# Nanobody changes at the surface of a polymerase beta nucleotidyltransferase domain

A tryptophan on a helix is the most distinctive residue of this site, on a polymerase beta nucleotidyltransferase domain-containing protein from Pseudomonadota. The binder was a nanobody (VHH). None of the designs was made or assayed, and all structures and binding effects are predictions.

Target sequence: MHAALETLTLSPEQLEIIRQILHRHVPQYAVWAFGSRTKGTAKPYSDLDLAVITTREPLPLSVHADLTDAFSESDLPWKVDLADWQLLSEAFRTEIAKHYVVLQKADKTNRLPENPRPPKH

Starting nanobody: QVQLQESGGGLVQPGGSLRLSCAASGSIAGIEILGWYRQPPGKQREWVATITSSGKTDYADSVKGRFAISRDNAKNTVYLQMNDLKPEDTAVYYCNAISPDDESWGQGTQVTVSS

Structure prediction before any mutation:
Amino acid sequence: MHAALETLTLSPEQLEIIRQILHRHVPQYAVWAFGSRTKGTAKPYSDLDLAVITTREPLPLSVHADLTDAFSESDLPWKVDLADWQLLSEAFRTEIAKHYVVLQKADKTNRLPENPRPPKH
Amino acid sequence: QVQLQESGGGLVQPGGSLRLSCAASGSIAGIEILGWYRQPPGKQREWVATITSSGKTDYADSVKGRFAISRDNAKNTVYLQMNDLKPEDTAVYYCNAISPDDESWGQGTQVTVSS
Repeated sequence: MHAALETLTLSPEQLEIIRQILHRHVPQYAVWAFGSRTKGTAKPYSDLDLAVITTREPLPLSVHADLTDAFSESDLPWKVDLADWQLLSEAFRTEIAKHYVVLQKADKTNRLPENPRPPKH
Repeated sequence: QVQLQESGGGLVQPGGSLRLSCAASGSIAGIEILGWYRQPPGKQREWVATITSSGKTDYADSVKGRFAISRDNAKNTVYLQMNDLKPEDTAVYYCNAISPDDESWGQGTQVTVSS
């Protein structure tokens, strides 16, 4: 069930950081928040749980790594845990689907730039 | 996006049964997650039951053993069999379809269990 954005226990500034990172790295994918911050049970240092709603293939490893690094380097005071929808069990997907908040809708009409190249050795 | 419409709600005595139906405008065979939710008077909408494309079901603790969700892909319909109904089950019942891109909801059907 899609819950209202206002149920997230985030400041407006924190939300803007998250949205800018998601739009820069995975703009073609829907992203859902789930877990304690969507249910009003979060502690101040609780993780933020995000699911990137992949449809056919999981994220390329380089895209996942860049997204993880972007959150780790941000001013957010807690960890952001990233889940790739295609890599989740059916049981975990159904748990997420019970209560989530949409942070980003998929943009199927606008394909963003190519994935980052692997680092050279 | 699939269109959903609930039916089968009504007034029933405690201990009675109802079967809700949710008709879809298109195929449900590829829809990963189908579910039932309800909104009791003066409360927020709450999860009731889920059925996956593989046929796996799950239920809220308050309805386990009394409610059964099923899907008929040939008829593009989701069902909720509600047995041993209690006044606490009084609510508007909604079906939904959750896909990676969006979620679809019906308009709801009223279930009233008179005490």

Numbering is sequential along each chain. Each mutant carried one change to the nanobody and was compared with the parent, the best design up to that point.

1. E32W replaced a CDR1 glutamate that packed against the target's W85 and R93, hydrogen-bonding to the former and forming a salt bridge with the latter. Predicted binding was essentially unchanged, and the parent was kept. The tryptophan lay against target I53, T55 and W85, while binder I33 left R93 and binder Y37 lost its hydrogen bond to the target's A97 backbone. Gains and losses probably cancelled.

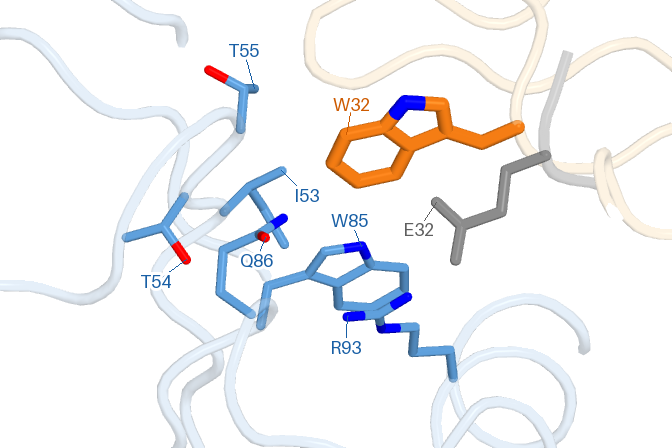
E32W near target I53, T55, W85 and R93, with the old side chain gray, the new one orange and target residues blue. In every panel, a dashed line is a polar contact in that particular model; the discussion ignores those that don't recur across predictions.

2. I98E altered a CDR3 isoleucine resting on the target's W32, A97 and Y100. The mutant ranked far lower and was dropped. It could not be placed reliably on the target, probably because a carboxylate is costly to bury in this largely nonpolar patch.

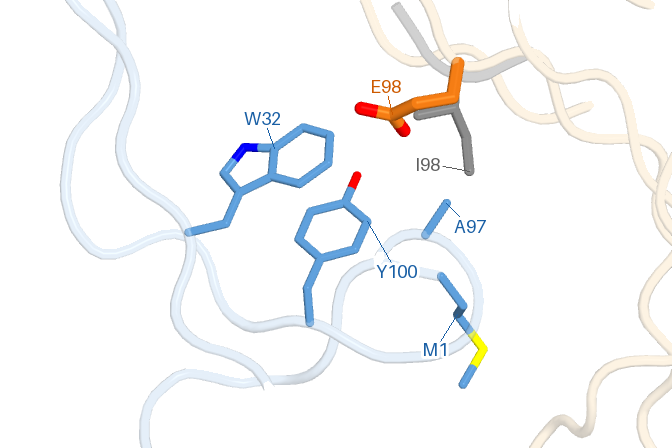
I98E, overlaid on the parent's pose, with target M1, W32, A97 and Y100.

3. D58E lengthened a CDR2 aspartate that formed a salt bridge with target K98 and lay near the like-charged E95. The ranking barely moved, so aspartate stayed. Glutamate kept both the attraction and the repulsion, suggesting that length mattered little here.

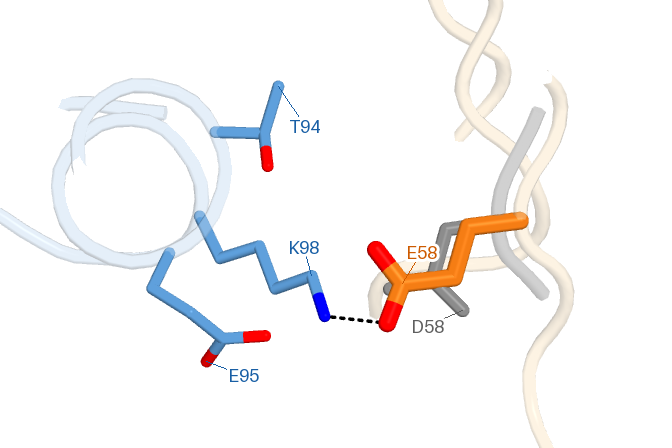
D58E with target T94, E95 and K98.

4. I33L changed a CDR1 residue packed against target W85, R93 and A97. The calculation disfavored it, and isoleucine was retained. No dependable pose emerged. Because the two residues are isomers, the fit probably depended on where the side chain branches.

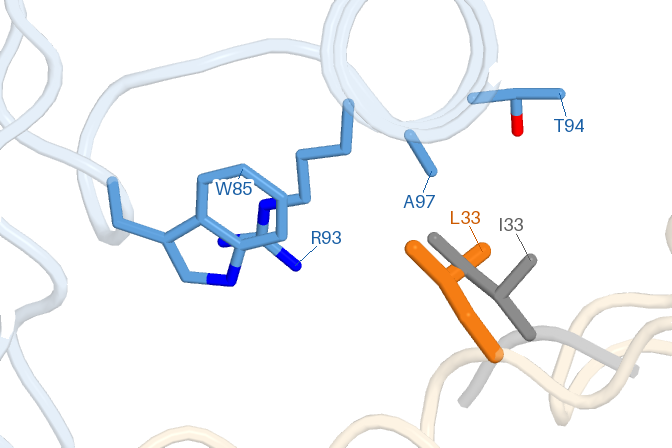
I33L with target W85, R93, T94 and A97.

5. S99L replaced a CDR3 serine that had no stable contact with the target. Predicted binding was about the same, and the change was not adopted. Leucine found no partner either, so its added nonpolar surface apparently went unused.

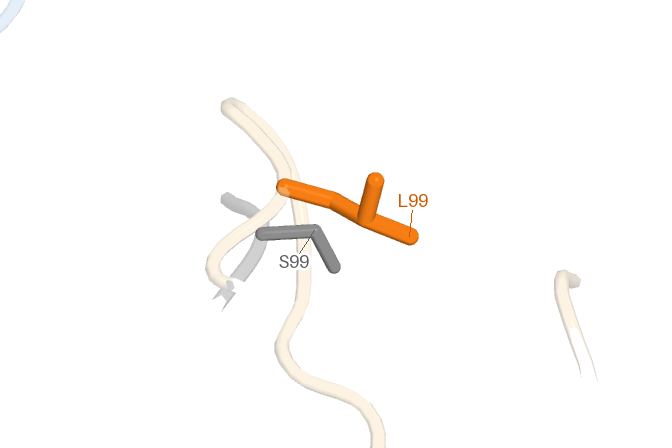
S99L, with no target residue near enough to show.

6. S54G removed a CDR2 side chain that hydrogen-bonded to target E90. This mutant ranked worse and was discarded. Its placement was uncertain, but loss of the hydroxyl that served the carboxylate is a plausible cause.

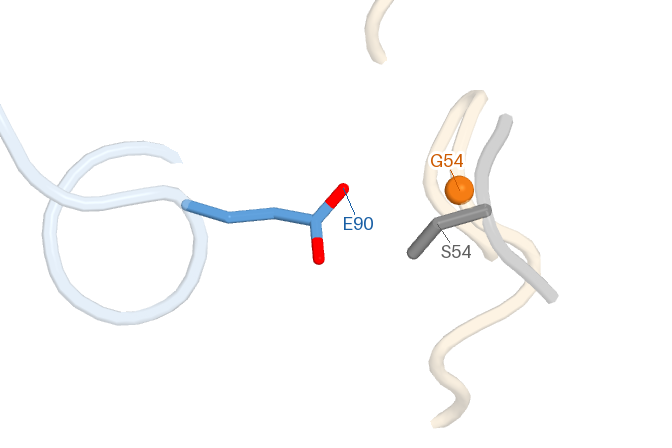
S54G with target E90.

7. S54N exchanged the same E90-bound serine for asparagine. Predicted binding was reduced, and serine remained. Again the model settled on no reliable arrangement. Asparagine can donate hydrogen bonds, so the position probably also required serine's small size or geometry.

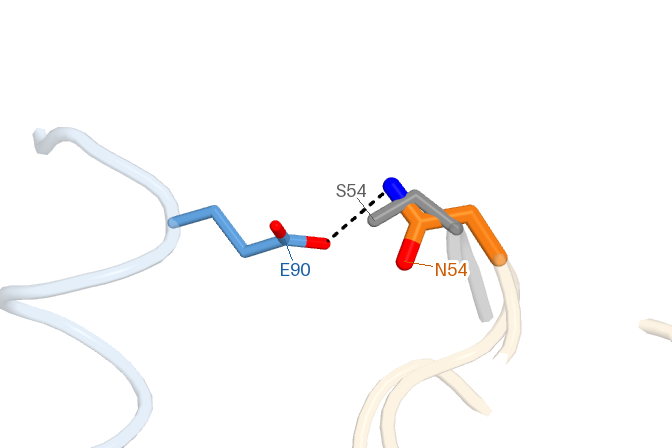
S54N with target E90.

8. K56I replaced a CDR2 lysine that only grazed target E90. The modelled interface improved, and this mutant became the parent. Isoleucine packed against E90. The lysine had formed no salt bridge despite its opposite charge, so a side chain that made real contact was probably more useful.

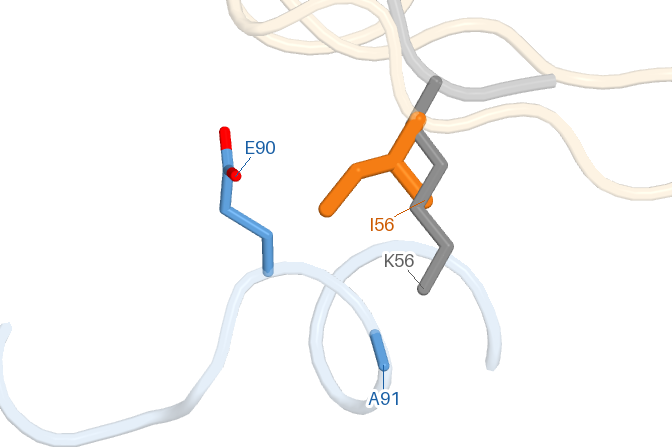
K56I with target E90 and A91.

9. I56N put a polar amide in place of the isoleucine packed on target E90. The mutant ranked level with the parent, which was kept. Asparagine hydrogen-bonded to E90, suggesting that a polar contact could stand in for packing.

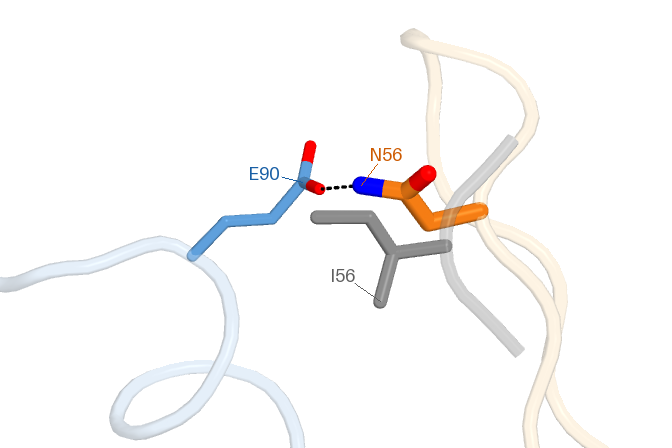
I56N with target E90.

10. D102G removed a CDR3 aspartate that made no lasting contact with the target. The calculation favored the change, and it was carried forward with K56I. Glycine had no steady partner either, so the contacts did not explain the gain. Greater loop freedom or reduced negative charge may have contributed.

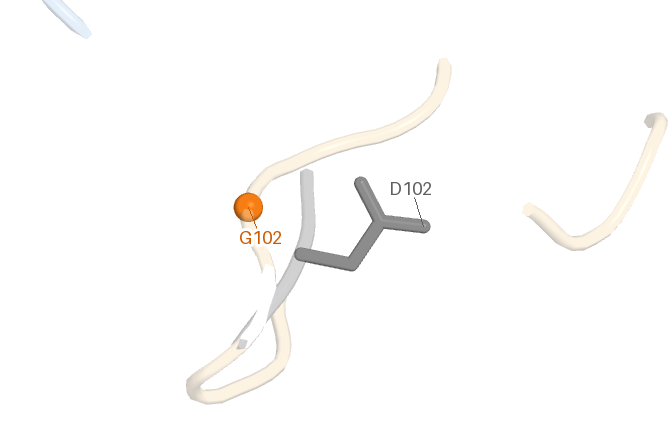
D102G, with no target residue near enough to show.

11. E32F substituted phenylalanine for the glutamate bound to target W85 and R93. Predicted binding was sharply reduced, and the mutant was rejected. No trustworthy pose was found. The ring presumably gave up the hydrogen bond and salt bridge without fitting well enough to compensate.

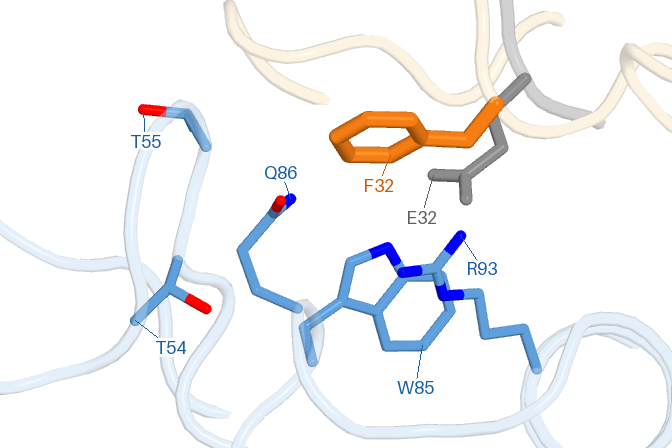
E32F with target T55, W85 and R93.

12. E32W replaced that glutamate, still engaged with target W85 and R93, in the parent carrying K56I and D102G. The mutant ranked far higher and became the new parent. Tryptophan again packed on target I53, T55 and W85. This time binder Y37 gained a hydrogen bond to the A97 backbone, and binder S53 bonded to E90 through both backbone and side chain. Binder I33 and I98 lost their packing on A97, as did T50 on T94. The contrast with mutant 1 suggested that the earlier changes let the nanobody settle differently around the indole, although their separate roles were not resolved.

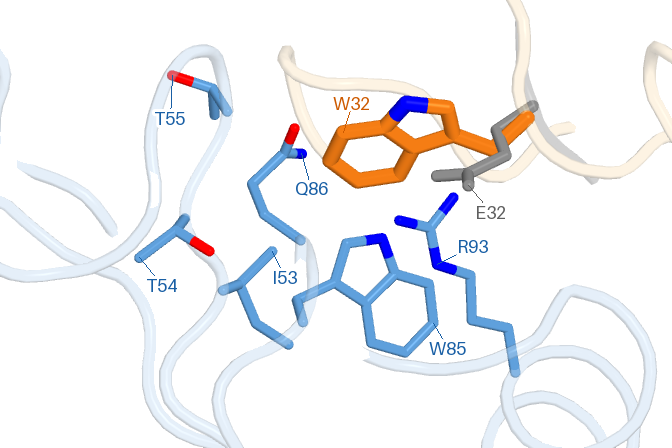
E32W with target I53, T55, W85 and R93.

13. E103D shortened a CDR3 glutamate that hydrogen-bonded to target Y100 and the backbone of H2. The modelled interface deteriorated greatly, and glutamate was kept. Aspartate held Y100 but lost H2, probably for lack of reach. Binder I98 regained A97, while the backbone bond from binder S53 to E90 disappeared.

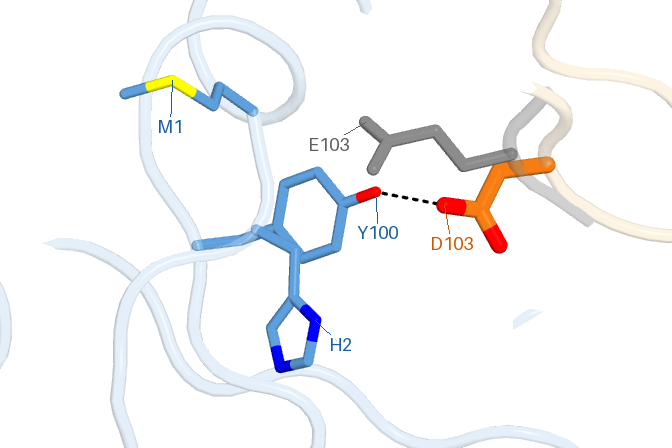
E103D with target M1, H2 and Y100.

14. I56T changed an isoleucine that, in this parent, only brushed target E90. The mutant ranked lower and was set aside. Threonine was equally marginal, and the binder's S53 backbone lost its bond to E90. The effect may have been indirect, through the seating of CDR2.

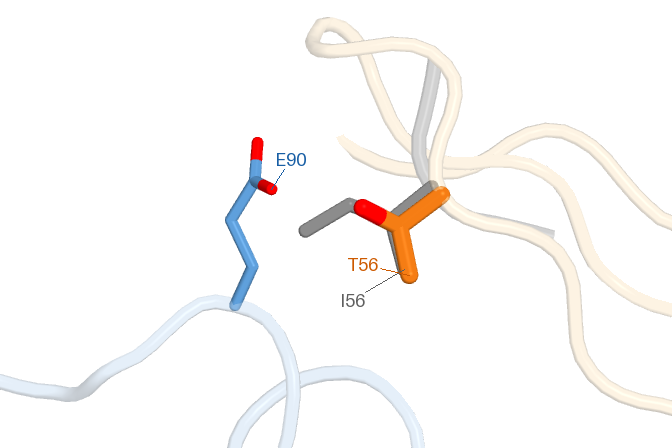
I56T with target E90.

15. W32L replaced the binder tryptophan lying on target I53, T55 and W85. The calculation strongly disfavored it, and the parent stood. Leucine touched W85 and the target's own W32, but not I53 or T55. In the binder, I98 gained packing on target Y100, and P100 gained contacts with target W32 and I53. However, I33 left R93, Y37 lost its bond to A97, and the S53 backbone released E90. Leucine was probably too small to hold the parent's arrangement.

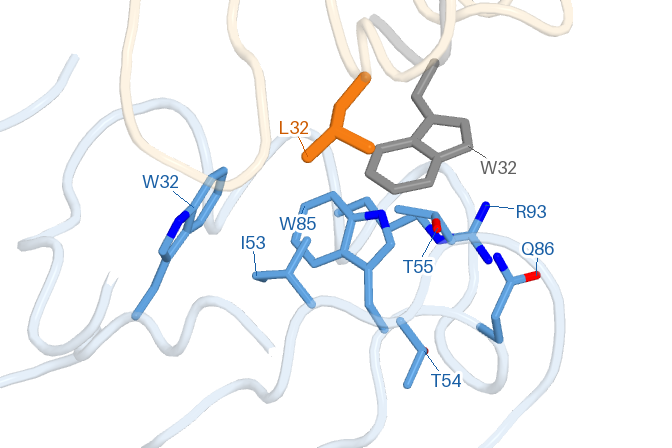
Binder W32L with target W32, I53, T55 and W85.

16. S54W changed the serine that now bonded to target E90 through both backbone and side chain. This mutant ranked much worse and was not kept. It had no well-defined pose. The indole probably crowded the helix while removing the hydroxyl, in keeping with the preference for serine in mutants 6 and 7.

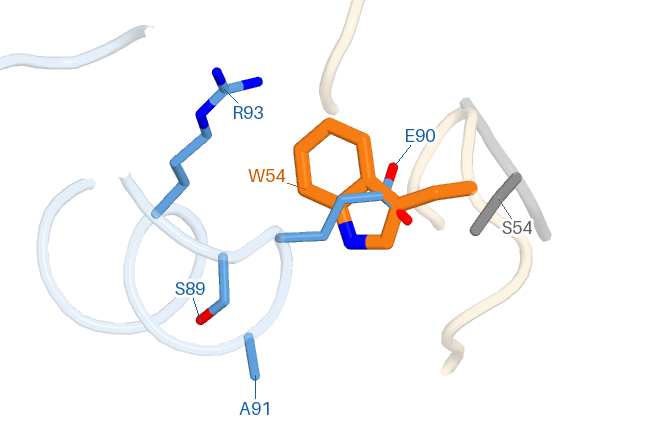
S54W, overlaid on the parent's pose, with target S89, E90, A91 and R93.

17. P100A replaced a CDR3 proline resting against target T55. Predicted binding was practically unchanged, and proline was left in place. Alanine made the same contact, so a small nonpolar group appeared sufficient.

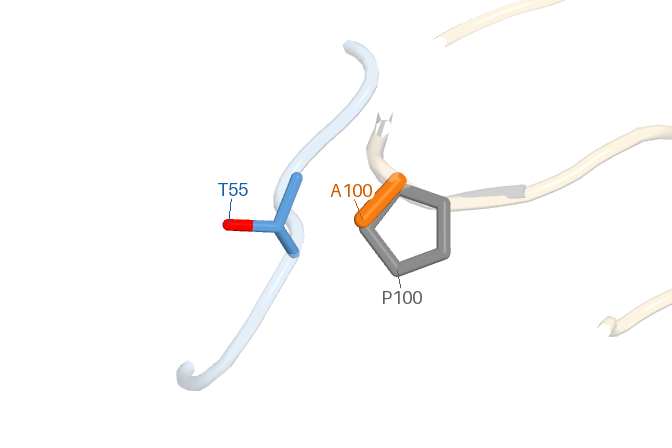
P100A with target T55.

18. W32D put a short acid in place of the binder tryptophan spanning target I53, T55 and W85. The mutant ranked far below the parent and was dropped. Aspartate hydrogen-bonded to W85 and formed a salt bridge with R93, much like the original glutamate. Binder T50 and I98 returned to T94 and A97, respectively, and the S53 backbone bond to E90 was lost. These restored contacts apparently could not replace the indole's broad packing.

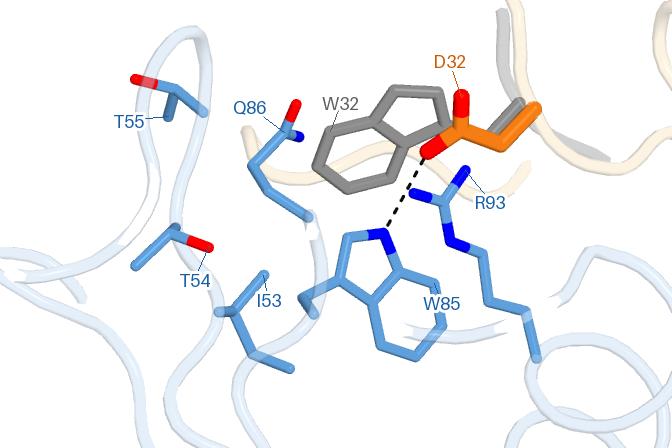
W32D with target I53, T55, W85 and R93.

19. W32N substituted a neutral amide for the same tryptophan on target I53, T55 and W85. Predicted binding was greatly reduced, and tryptophan was retained. Asparagine scarcely reached R93. Binder I33 and I98 regained A97 and T50 regained T94, but the S53 backbone again lost E90. The small amide probably supplied neither enough surface nor a useful charge.

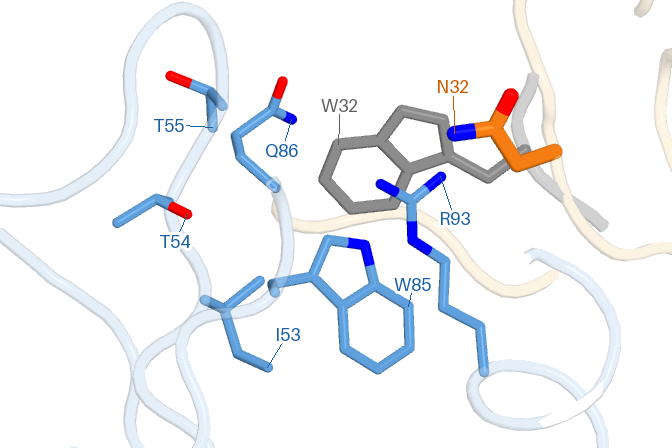
W32N with target I53, T55, W85 and R93.

The best design overall was mutant 12, which combined K56I, D102G and E32W. It ranked far higher than the starting nanobody, and its interface was predicted with confidence.

Final nanobody: QVQLQESGGGLVQPGGSLRLSCAASGSIAGIWILGWYRQPPGKQREWVATITSSGITDYADSVKGRFAISRDNAKNTVYLQMNDLKPEDTAVYYCNAISPDGESWGQGTQVTVSS

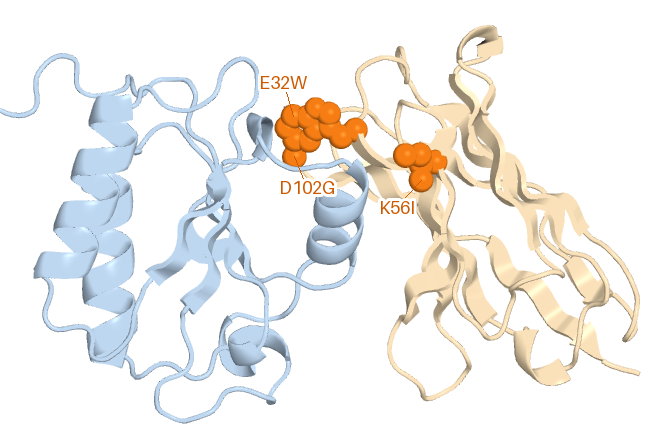
The final complex, with the target pale blue, the binder pale orange and the side chains that differ from the start as orange spheres.

For this target, the predictions favored tryptophan at binder position 32, covering target I53, T55 and W85, but only once K56I and D102G were present. Phenylalanine and smaller residues were disfavored there. Isoleucine was preferred to leucine at 33, against target W85, R93 and T94, and to glutamate at 98, against target W32.

Target E90 called for small hydroxyl side chains, supplied by binder T52, S53 and S54, and every replacement of S54 ranked lower. Position 56 favored isoleucine, with asparagine comparable where tested. Binder 103 needed the length of glutamate to join target H2 and Y100, whereas either acid at 58 served target K98. Glycine was preferred to aspartate at 102, and the changes at 99 and 100 made little difference. Binder Y37, R45 and W105 on target M1, W47 on K98, and D101 paired with K108 also contributed contacts but were never varied. Overall, the calculations argued against a charge at 98, bulk at 54, and shortening the side chains at 32 or 103.